# Minibinder designs against a PadR family transcriptional regulator

The starting design was a 66-residue minibinder with three helices. It sat with its first and third helices, and the loop before the third, against a PadR family transcriptional regulator from Eubacteriales. All structures and outcomes here came from computed predictions of the interface, and none was checked by experiment.

Target sequence: MPKKSMENLTESMLYVLMAFHCRPMCGIEVAAFLDTLTKGRVQMGPATLYTILGKFEKEHYLQEIHVEGRKRTYRITERGELAYAQELERLRTCLADAQRLPPPAIPQPESPVTDPTPTPTHAPA

Starting binder sequence: GPTREEGMELIEKFAEYEETGELNLSKEELETLLRWVEENLDKPDYADDLEMMEEEIKAIIARMDQ

The predicted pose of the binder on its target:
Amino acid sequence: MPKKSMENLTESMLYVLMAFHCRPMCGIEVAAFLDTLTKGRVQMGPATLYTILGKFEKEHYLQEIHVEGRKRTYRITERGELAYAQELERLRTCLADAQRLPPPAIPQPESPVTDPTPTPTHAPA
Amino acid sequence: GPTREEGMELIEKFAEYEETGELNLSKEELETLLRWVEENLDKPDYADDLEMMEEEIKAIIARMDQ
């Protein structure tokens, strides 16, 4: 029987957990970390990040460990580590399935003029 | 100024824009969100995320004025 899964993570949510998997961070540090890690492909918007950090704290994936002025530093929890690991396994499974595909089938004709339809009875003429 | 609930609703709309690339806030809504962010920058419980958001909102408003 399948276990009840956690809510599916968006790509942004996965990357935020990836950052915290490495070490505790504040928001500016997460954004910089992901920009460097992905060579600019993942540029986390500040409102997106604010929303994700708030949701992850509410869902107990992250725990605030330090506040200094305006900087709130979070760490990943065991629950967050599990969510991260489960999403990576889901993606690894998807990739593994794709890598096992047989070679593509023979391309189908796109032009009806060059090939008759496979209707066995319809060629009076 | 804007209520806490109004600010959070506008933040969620802005986050949707960041994810989709489709701006779904009016200039008035962006200005309201900016005021909320600025009013909350000095409160001890707010994260540095608001400073990042403030700069992004200002950049968008500036482009709307072009």

Much of the binder gathered around the start of a target helix running from Pro46 through Ala47, Thr48 and Tyr50. From binder helix 1, Met8 and Ile11 lay against target Tyr50, Phe14 and Ala15 covered Ala47, and Glu18 and Glu19 hydrogen-bonded to Thr48. Binder helix 3 met the target's Ile28, Pro46 and Tyr50, while the binder's Asp42 and Glu51 formed salt bridges with target Arg70. This design was the first lead, and each later design was made from, and compared with, the current lead.

1. L50I was predicted to be tolerated, with no clear change in binding. Binder Leu50, in helix 3, rested against the ring of target Tyr50, and isoleucine did the same. The two side chains are equal in size and similarly hydrophobic, so this contact seemed indifferent to where the chain branched. The starting design remained the current lead.

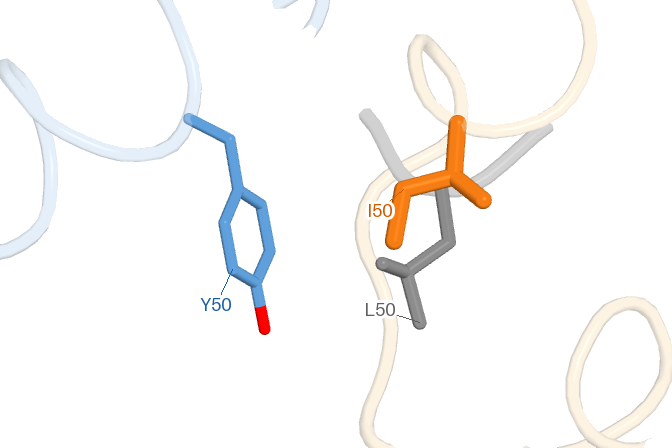
Binder mutation L50I beside target Tyr50, with the old side chain in gray, the new one in orange and the target in blue. The close-ups each come from a single predicted structure, whose polar contacts are dashed; some don't hold up in repeat predictions, and the text doesn't count them.

2. E18N was expected to reduce affinity. Glu18, in binder helix 1, had lain along target Gly45, Pro46 and Ala47, hydrogen-bonding to the backbone of Ala47 and Thr48 and to the Thr48 side chain. The first turn of a helix exposes backbone NH groups and carries a partial positive charge, which suits a carboxylate. Asparagine is shorter and neutral and probably could not serve as well, although the mutant could not be placed reliably enough to confirm this. The mutation was dropped.

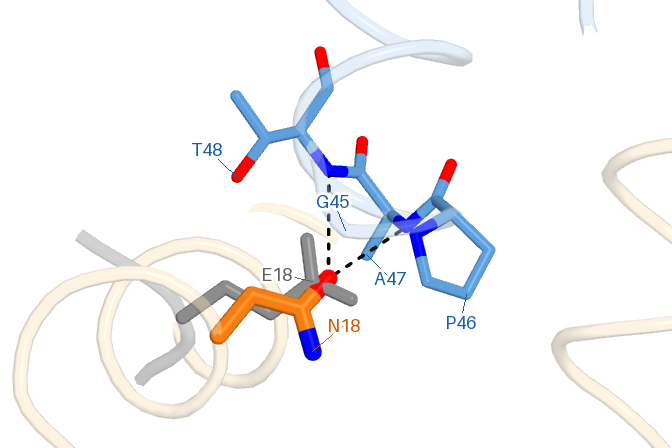
Binder mutation E18N with target Gly45, Pro46, Ala47 and Thr48.

3. Together, D48P and E51W were predicted to diminish binding. Asp48, at the start of binder helix 3, had hydrogen-bonded to the backbone of target Gly27 and Ile28, touched Ile28 and Lys71, and shared a backbone hydrogen bond with Arg70. Proline kept only the packing against Ile28. Tryptophan gave up the salt bridge from binder Glu51 to target Arg70 and found no lasting partner, and the binder's Met52 and Glu56 lost touch with Ile28 and Pro46, respectively. The missing polar contacts were a likely cause, but the cost could not be divided between the mutations. Neither was kept.

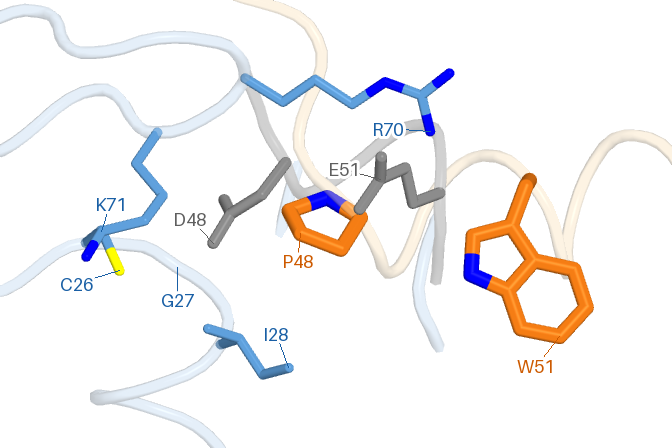
Binder mutations D48P and E51W with target Cys26, Gly27, Ile28, Arg70 and Lys71.

4. The pairing of P44G with K58E was predicted to be tolerated, leaving binding about level. Neither binder position, 44 in the loop or 58 in helix 3, engaged the target consistently before or after. Elsewhere, binder Trp36 reached target Tyr50, binder Asp49 hydrogen-bonded to that residue's backbone, and the backbone of binder Tyr46 bonded to target Arg72. These additions brought no evident benefit, and the current lead stayed as it was.

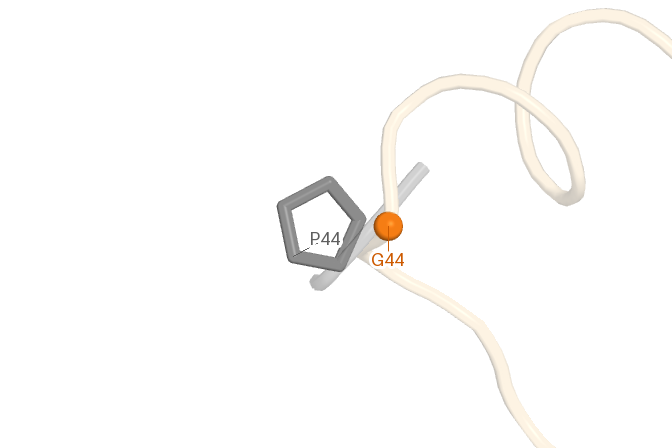
Binder mutation P44G, with no target residue near enough to be drawn.

5. A design carrying A15W and W36M was predicted to be severely damaging to binding. Ala15 in binder helix 1 had sat against target Ala47, whereas Trp36 in helix 2 had only grazed target Tyr50. No dependable bound arrangement emerged for the mutant. An indole in the space of a methyl group could well have held helix 1 away from the target, though W36M may also have contributed. Both were discarded.

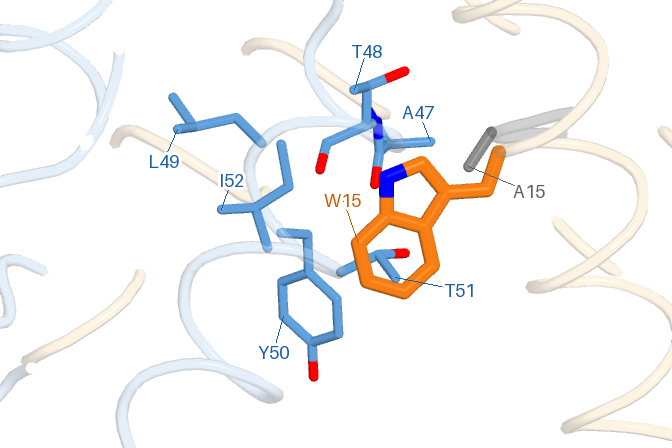
Binder mutation A15W, overlaid on the earlier design's pose, with the target stretch from Ala47 to Ile52.

6. E18R with P44I was expected to reduce affinity sharply. Binder Glu18 had capped the target helix at Ala47 and Thr48, while Pro44 in the binder loop had no regular partner. The mutant's position on the target was uncertain. Arginine would bring a long, positive side chain to backbone groups that favor a negative one, making it the likelier cause, but this design did not separate the two mutations. The current lead was unchanged.

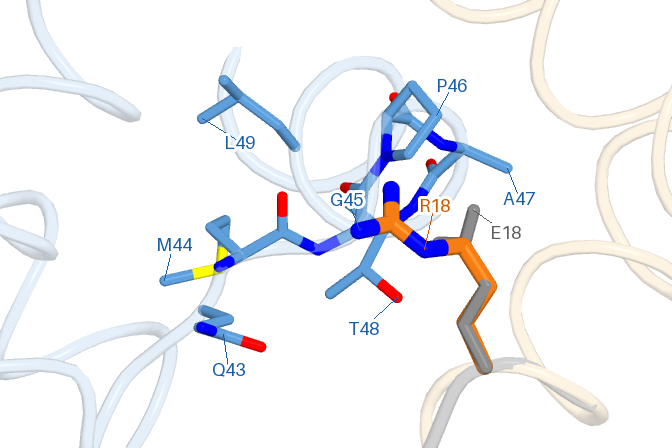
Binder mutation E18R, superimposed on the earlier design's pose, with the target stretch from Gln43 to Leu49.

7. On its own, A15F was predicted to diminish binding greatly. The close fit of binder Ala15 against target Ala47 gave way to a complex that could not be modelled with confidence. With no second mutation involved, a large ring at this position was enough to do the harm, presumably because the two helices approached too closely to admit it. Alanine was retained.

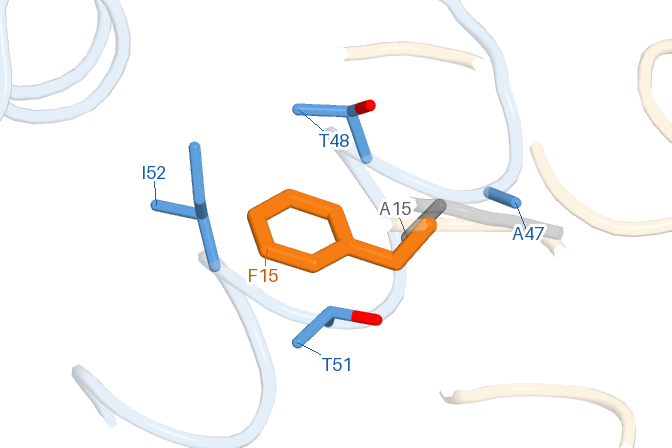
Binder mutation A15F, laid over the earlier design's pose, with target Ala47, Thr48, Thr51 and Ile52.

8. The prediction for A15Y was that it would be damaging. Tyrosine also replaced the binder's small contact with target Ala47 and left no trustworthy pose. The penalty was milder than with phenylalanine, a difference the contacts did not explain, but both results fitted a site with little spare room. This mutation was also set aside.

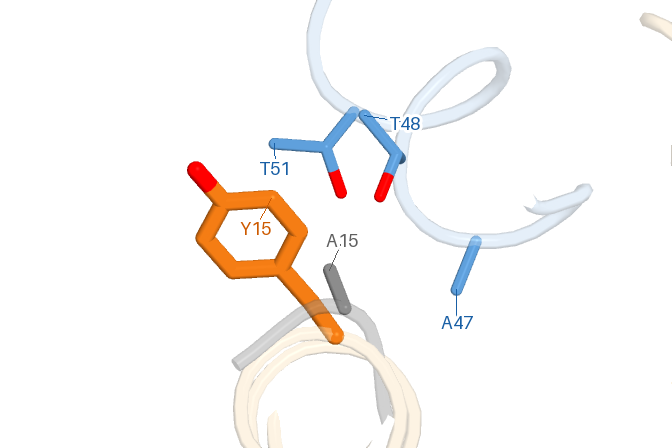
Binder mutation A15Y with target Ala47, Thr48 and Thr51.

9. Combining A15Q and E18F was expected to reduce affinity by a wide margin. Both binder residues had faced target Ala47 from helix 1, and the mutant had no convincing placement. Glutamine may have crowded the space that alanine filled, and a phenylalanine side chain cannot accept the hydrogen bonds that glutamate received from target Ala47 and Thr48. Either could have accounted for the result, and neither was carried forward.

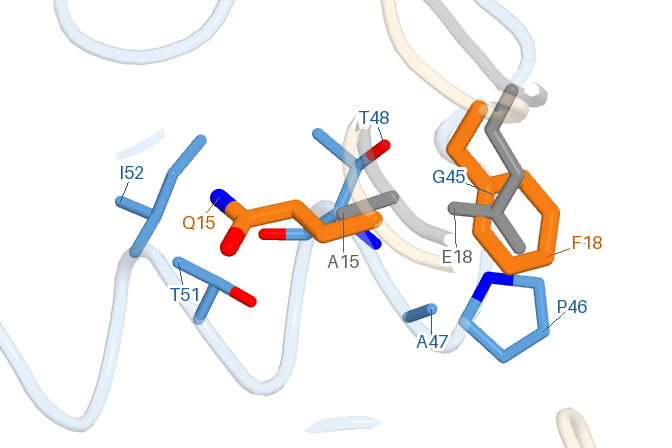
Binder mutations A15Q and E18F, overlaid on the earlier design's pose, with target Gly45 to Thr48, Thr51 and Ile52.

10. E56K was predicted to boost binding. Glu56, in binder helix 3, had leaned on target Pro46, and lysine kept that contact without adding another, so the contacts alone offered no explanation. One possibility was electrostatic: the binder was rich in acidic residues, and reversing one charge may have eased repulsion among them. This design became the current lead.

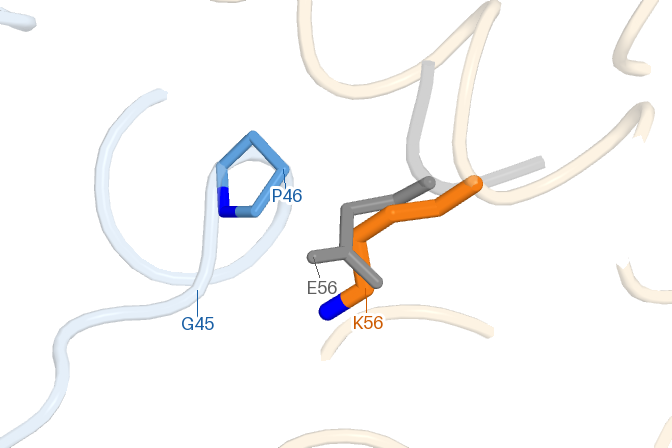
Binder mutation E56K with target Gly45 and Pro46.

11. E18D and E19L, made together, were predicted to be highly damaging. Binder Asp18 still hydrogen-bonded to the backbone of target Ala47 and Thr48 and touched Gly45, but it lost the bond to the Thr48 side chain and the packing on Pro46 and Ala47. Binder Glu19 had hydrogen-bonded to target Ser12 and rested on Thr48, whereas leucine only skimmed them. Binder Tyr46 shifted from target Tyr50 to Arg70, and binder Asp49 gained contacts with Pro46 and the Tyr50 backbone. Keeping the charge at position 18 was apparently not enough when its reach and the neighboring polar contact were both lost. The pair was dropped.

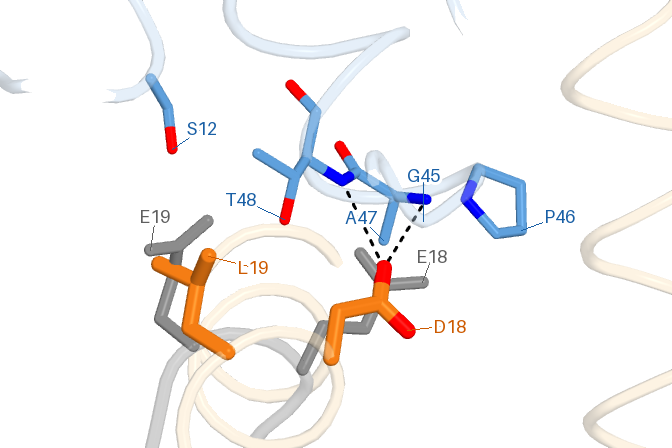
Binder mutations E18D and E19L with target Ser12 and Gly45 to Thr48.

12. For F14A with E18F, binding was predicted to diminish steeply. Binder Phe14 had covered target Ala47, one helical turn from the hydrogen bonds of binder Glu18. The mutations removed most of the first side chain and the polarity of the second, and no reliable complex was obtained. The result matched the other replacements of Glu18, but the share owed to F14A was unknown. The E56K design remained the current lead.

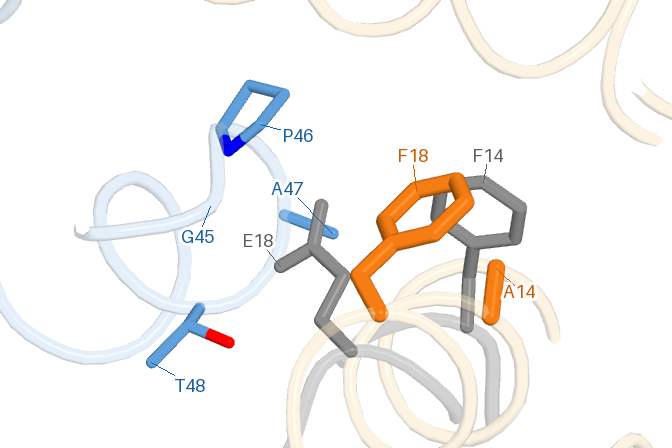
Binder mutations F14A and E18F, superimposed on the earlier design's pose, with target Gly45, Pro46, Ala47 and Thr48.

13. M52P was expected to reduce affinity substantially. Met52, in binder helix 3, had spanned target Ile28 and Pro46. Proline reached only Pro46, and binder Asp49 also came away from target Tyr50. Proline is short and lacks a backbone NH, so in this sequence it may have both thinned the packing and disturbed the early part of the helix. The design was not adopted.

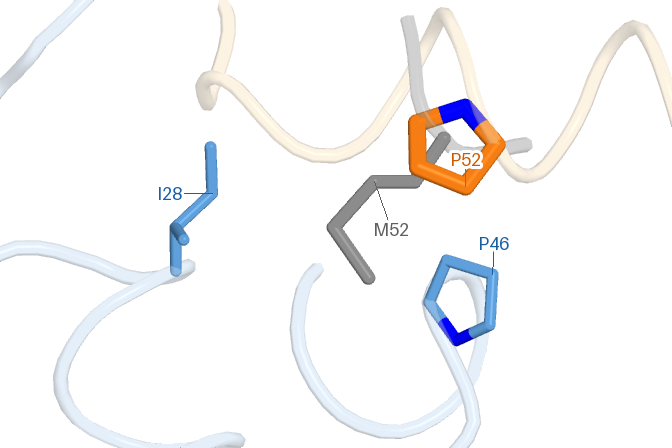
Binder mutation M52P with target Ile28 and Pro46.

14. F14L together with M52P was predicted to be advantageous. Leucine preserved the contact of binder Phe14 with target Ala47, and binder Ile11 now touched Ala47 too. Binder Pro52 again met target Pro46 but not Ile28. Since this design differed from design 13 only by F14L, leucine was responsible for the turnaround in the presence of proline. The smaller side chain may have let helix 1 settle closer, though the modest change in contacts did not fully explain the swing, and F14L was never tried with Met52. This became the current lead, carrying both mutations along with E56K.

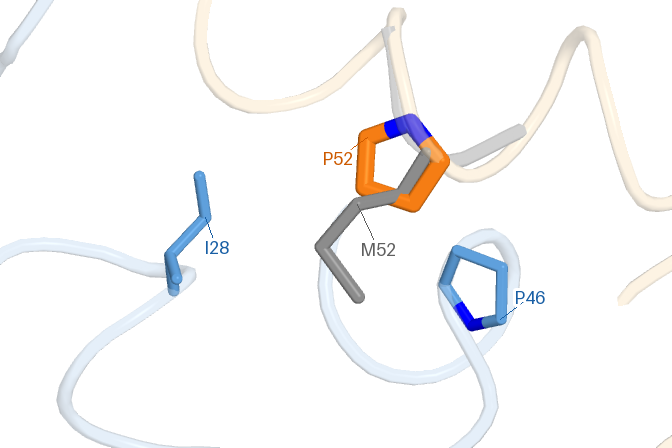
Binder mutation M52P in design 14, beside target Ile28 and Pro46.

15. E19I plus D48A was predicted to diminish binding drastically. In the current lead, binder Glu19 hydrogen-bonded to target Ser12 and Thr48, while binder Asp48 lay against target Ile28 and Lys71 and made a backbone hydrogen bond with Arg70. With both carboxylates replaced by nonpolar groups, the binder could not be positioned with any certainty. Two separate parts of the interface were probably weakened at once, in unknown proportions. Neither mutation was kept.

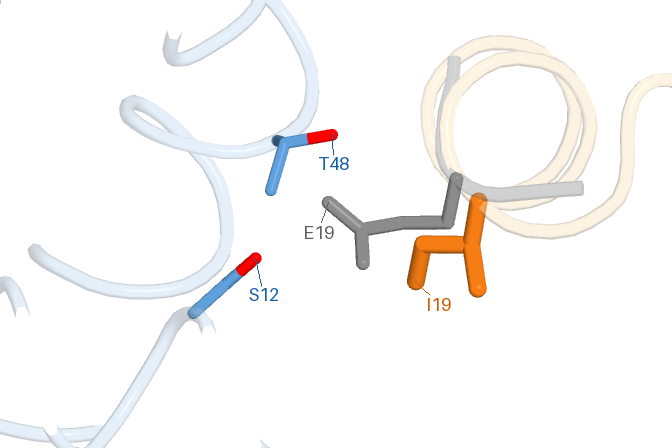
Binder mutation E19I, laid over the earlier design's pose, with target Ser12 and Thr48.

16. The single mutation I11F was expected to reduce affinity greatly. Ile11, in binder helix 1, had fitted against both Ala47 and Tyr50 of the target, but phenylalanine touched only Tyr50. Binder Met8 lost its own contact with Tyr50, and the salt bridge between binder Asp42 and target Arg70 disappeared. These wider losses suggested that the ring had shifted how the binder sat. Isoleucine stayed.

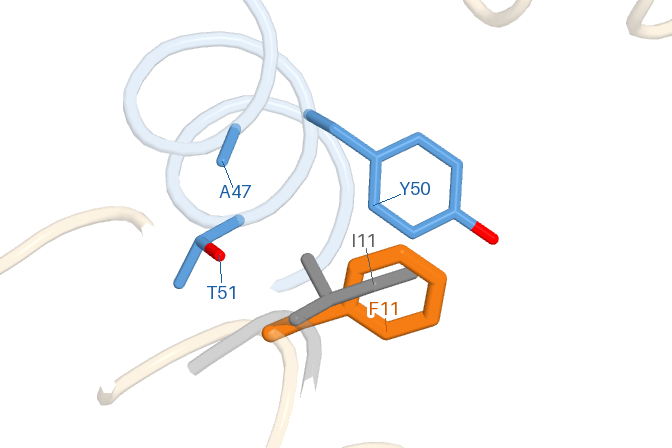
Binder mutation I11F with target Ala47, Tyr50 and Thr51.

17. D45P was expected to enhance affinity. Asp45, in the binder loop, had engaged target Arg72 only through a backbone hydrogen bond. Proline preserved that bond and also laid its ring against the arginine. Binder Leu41 and Tyr46 gained contact with target Arg70, Tyr46 left target Tyr50, and binder Asp48 reached target Cys26. Because proline restricts the backbone, it may have held the loop in a shape suited to this surface. The mutation was carried forward.

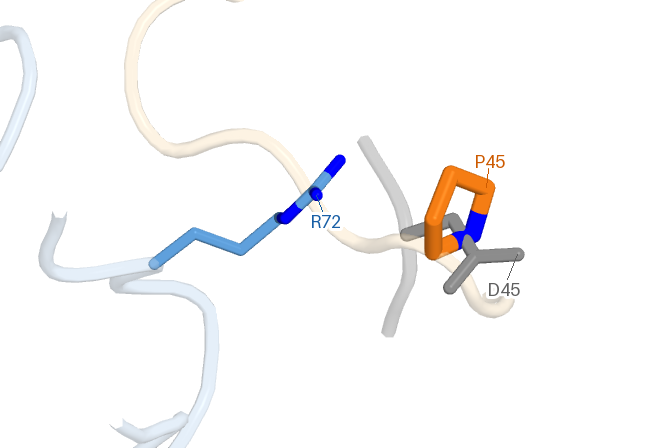
Binder mutation D45P with target Arg72.

Design 17 was the best overall. It combined F14L, D45P, M52P and E56K, had a confidently modelled interface, and was predicted to bind far better than the starting design.

Final binder sequence: GPTREEGMELIEKLAEYEETGELNLSKEELETLLRWVEENLDKPPYADDLEPMEEKIKAIIARMDQ

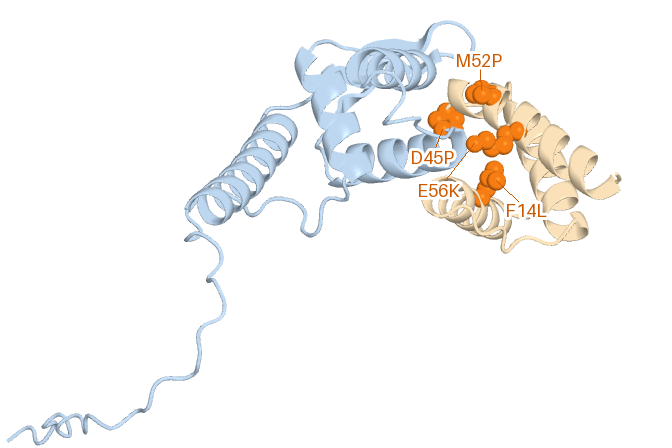
The whole final complex, with the target in pale blue, the binder in pale orange and the side chains changed by F14L, D45P, M52P and E56K as orange spheres.

The predictions favored a binder that offered carboxylates to the exposed starts of two target helices: Glu18 to target Ala47 and Thr48, and Asp48 to target Gly27 and Ile28. Binder Glu19 added hydrogen bonds to target Ser12 and Thr48. Every design that replaced one of these three fared worse, although only Glu18 was changed alone. Around target Ala47 and Tyr50, the predictions preferred compact hydrophobic side chains, with alanine at binder position 15, isoleucine at 11, leucine at 14, and either leucine or isoleucine at 50.

Toward target Arg70 and Arg72, the favored binder had proline at position 45 and retained the salt bridges from Asp42 and Glu51. Beside target Pro46, lysine was preferred to glutamate at binder position 56. The predictions argued against aromatic rings at binder positions 11 and 15, against losing the length or negative charge of Glu18, and against proline at position 52 unless leucine accompanied it at position 14.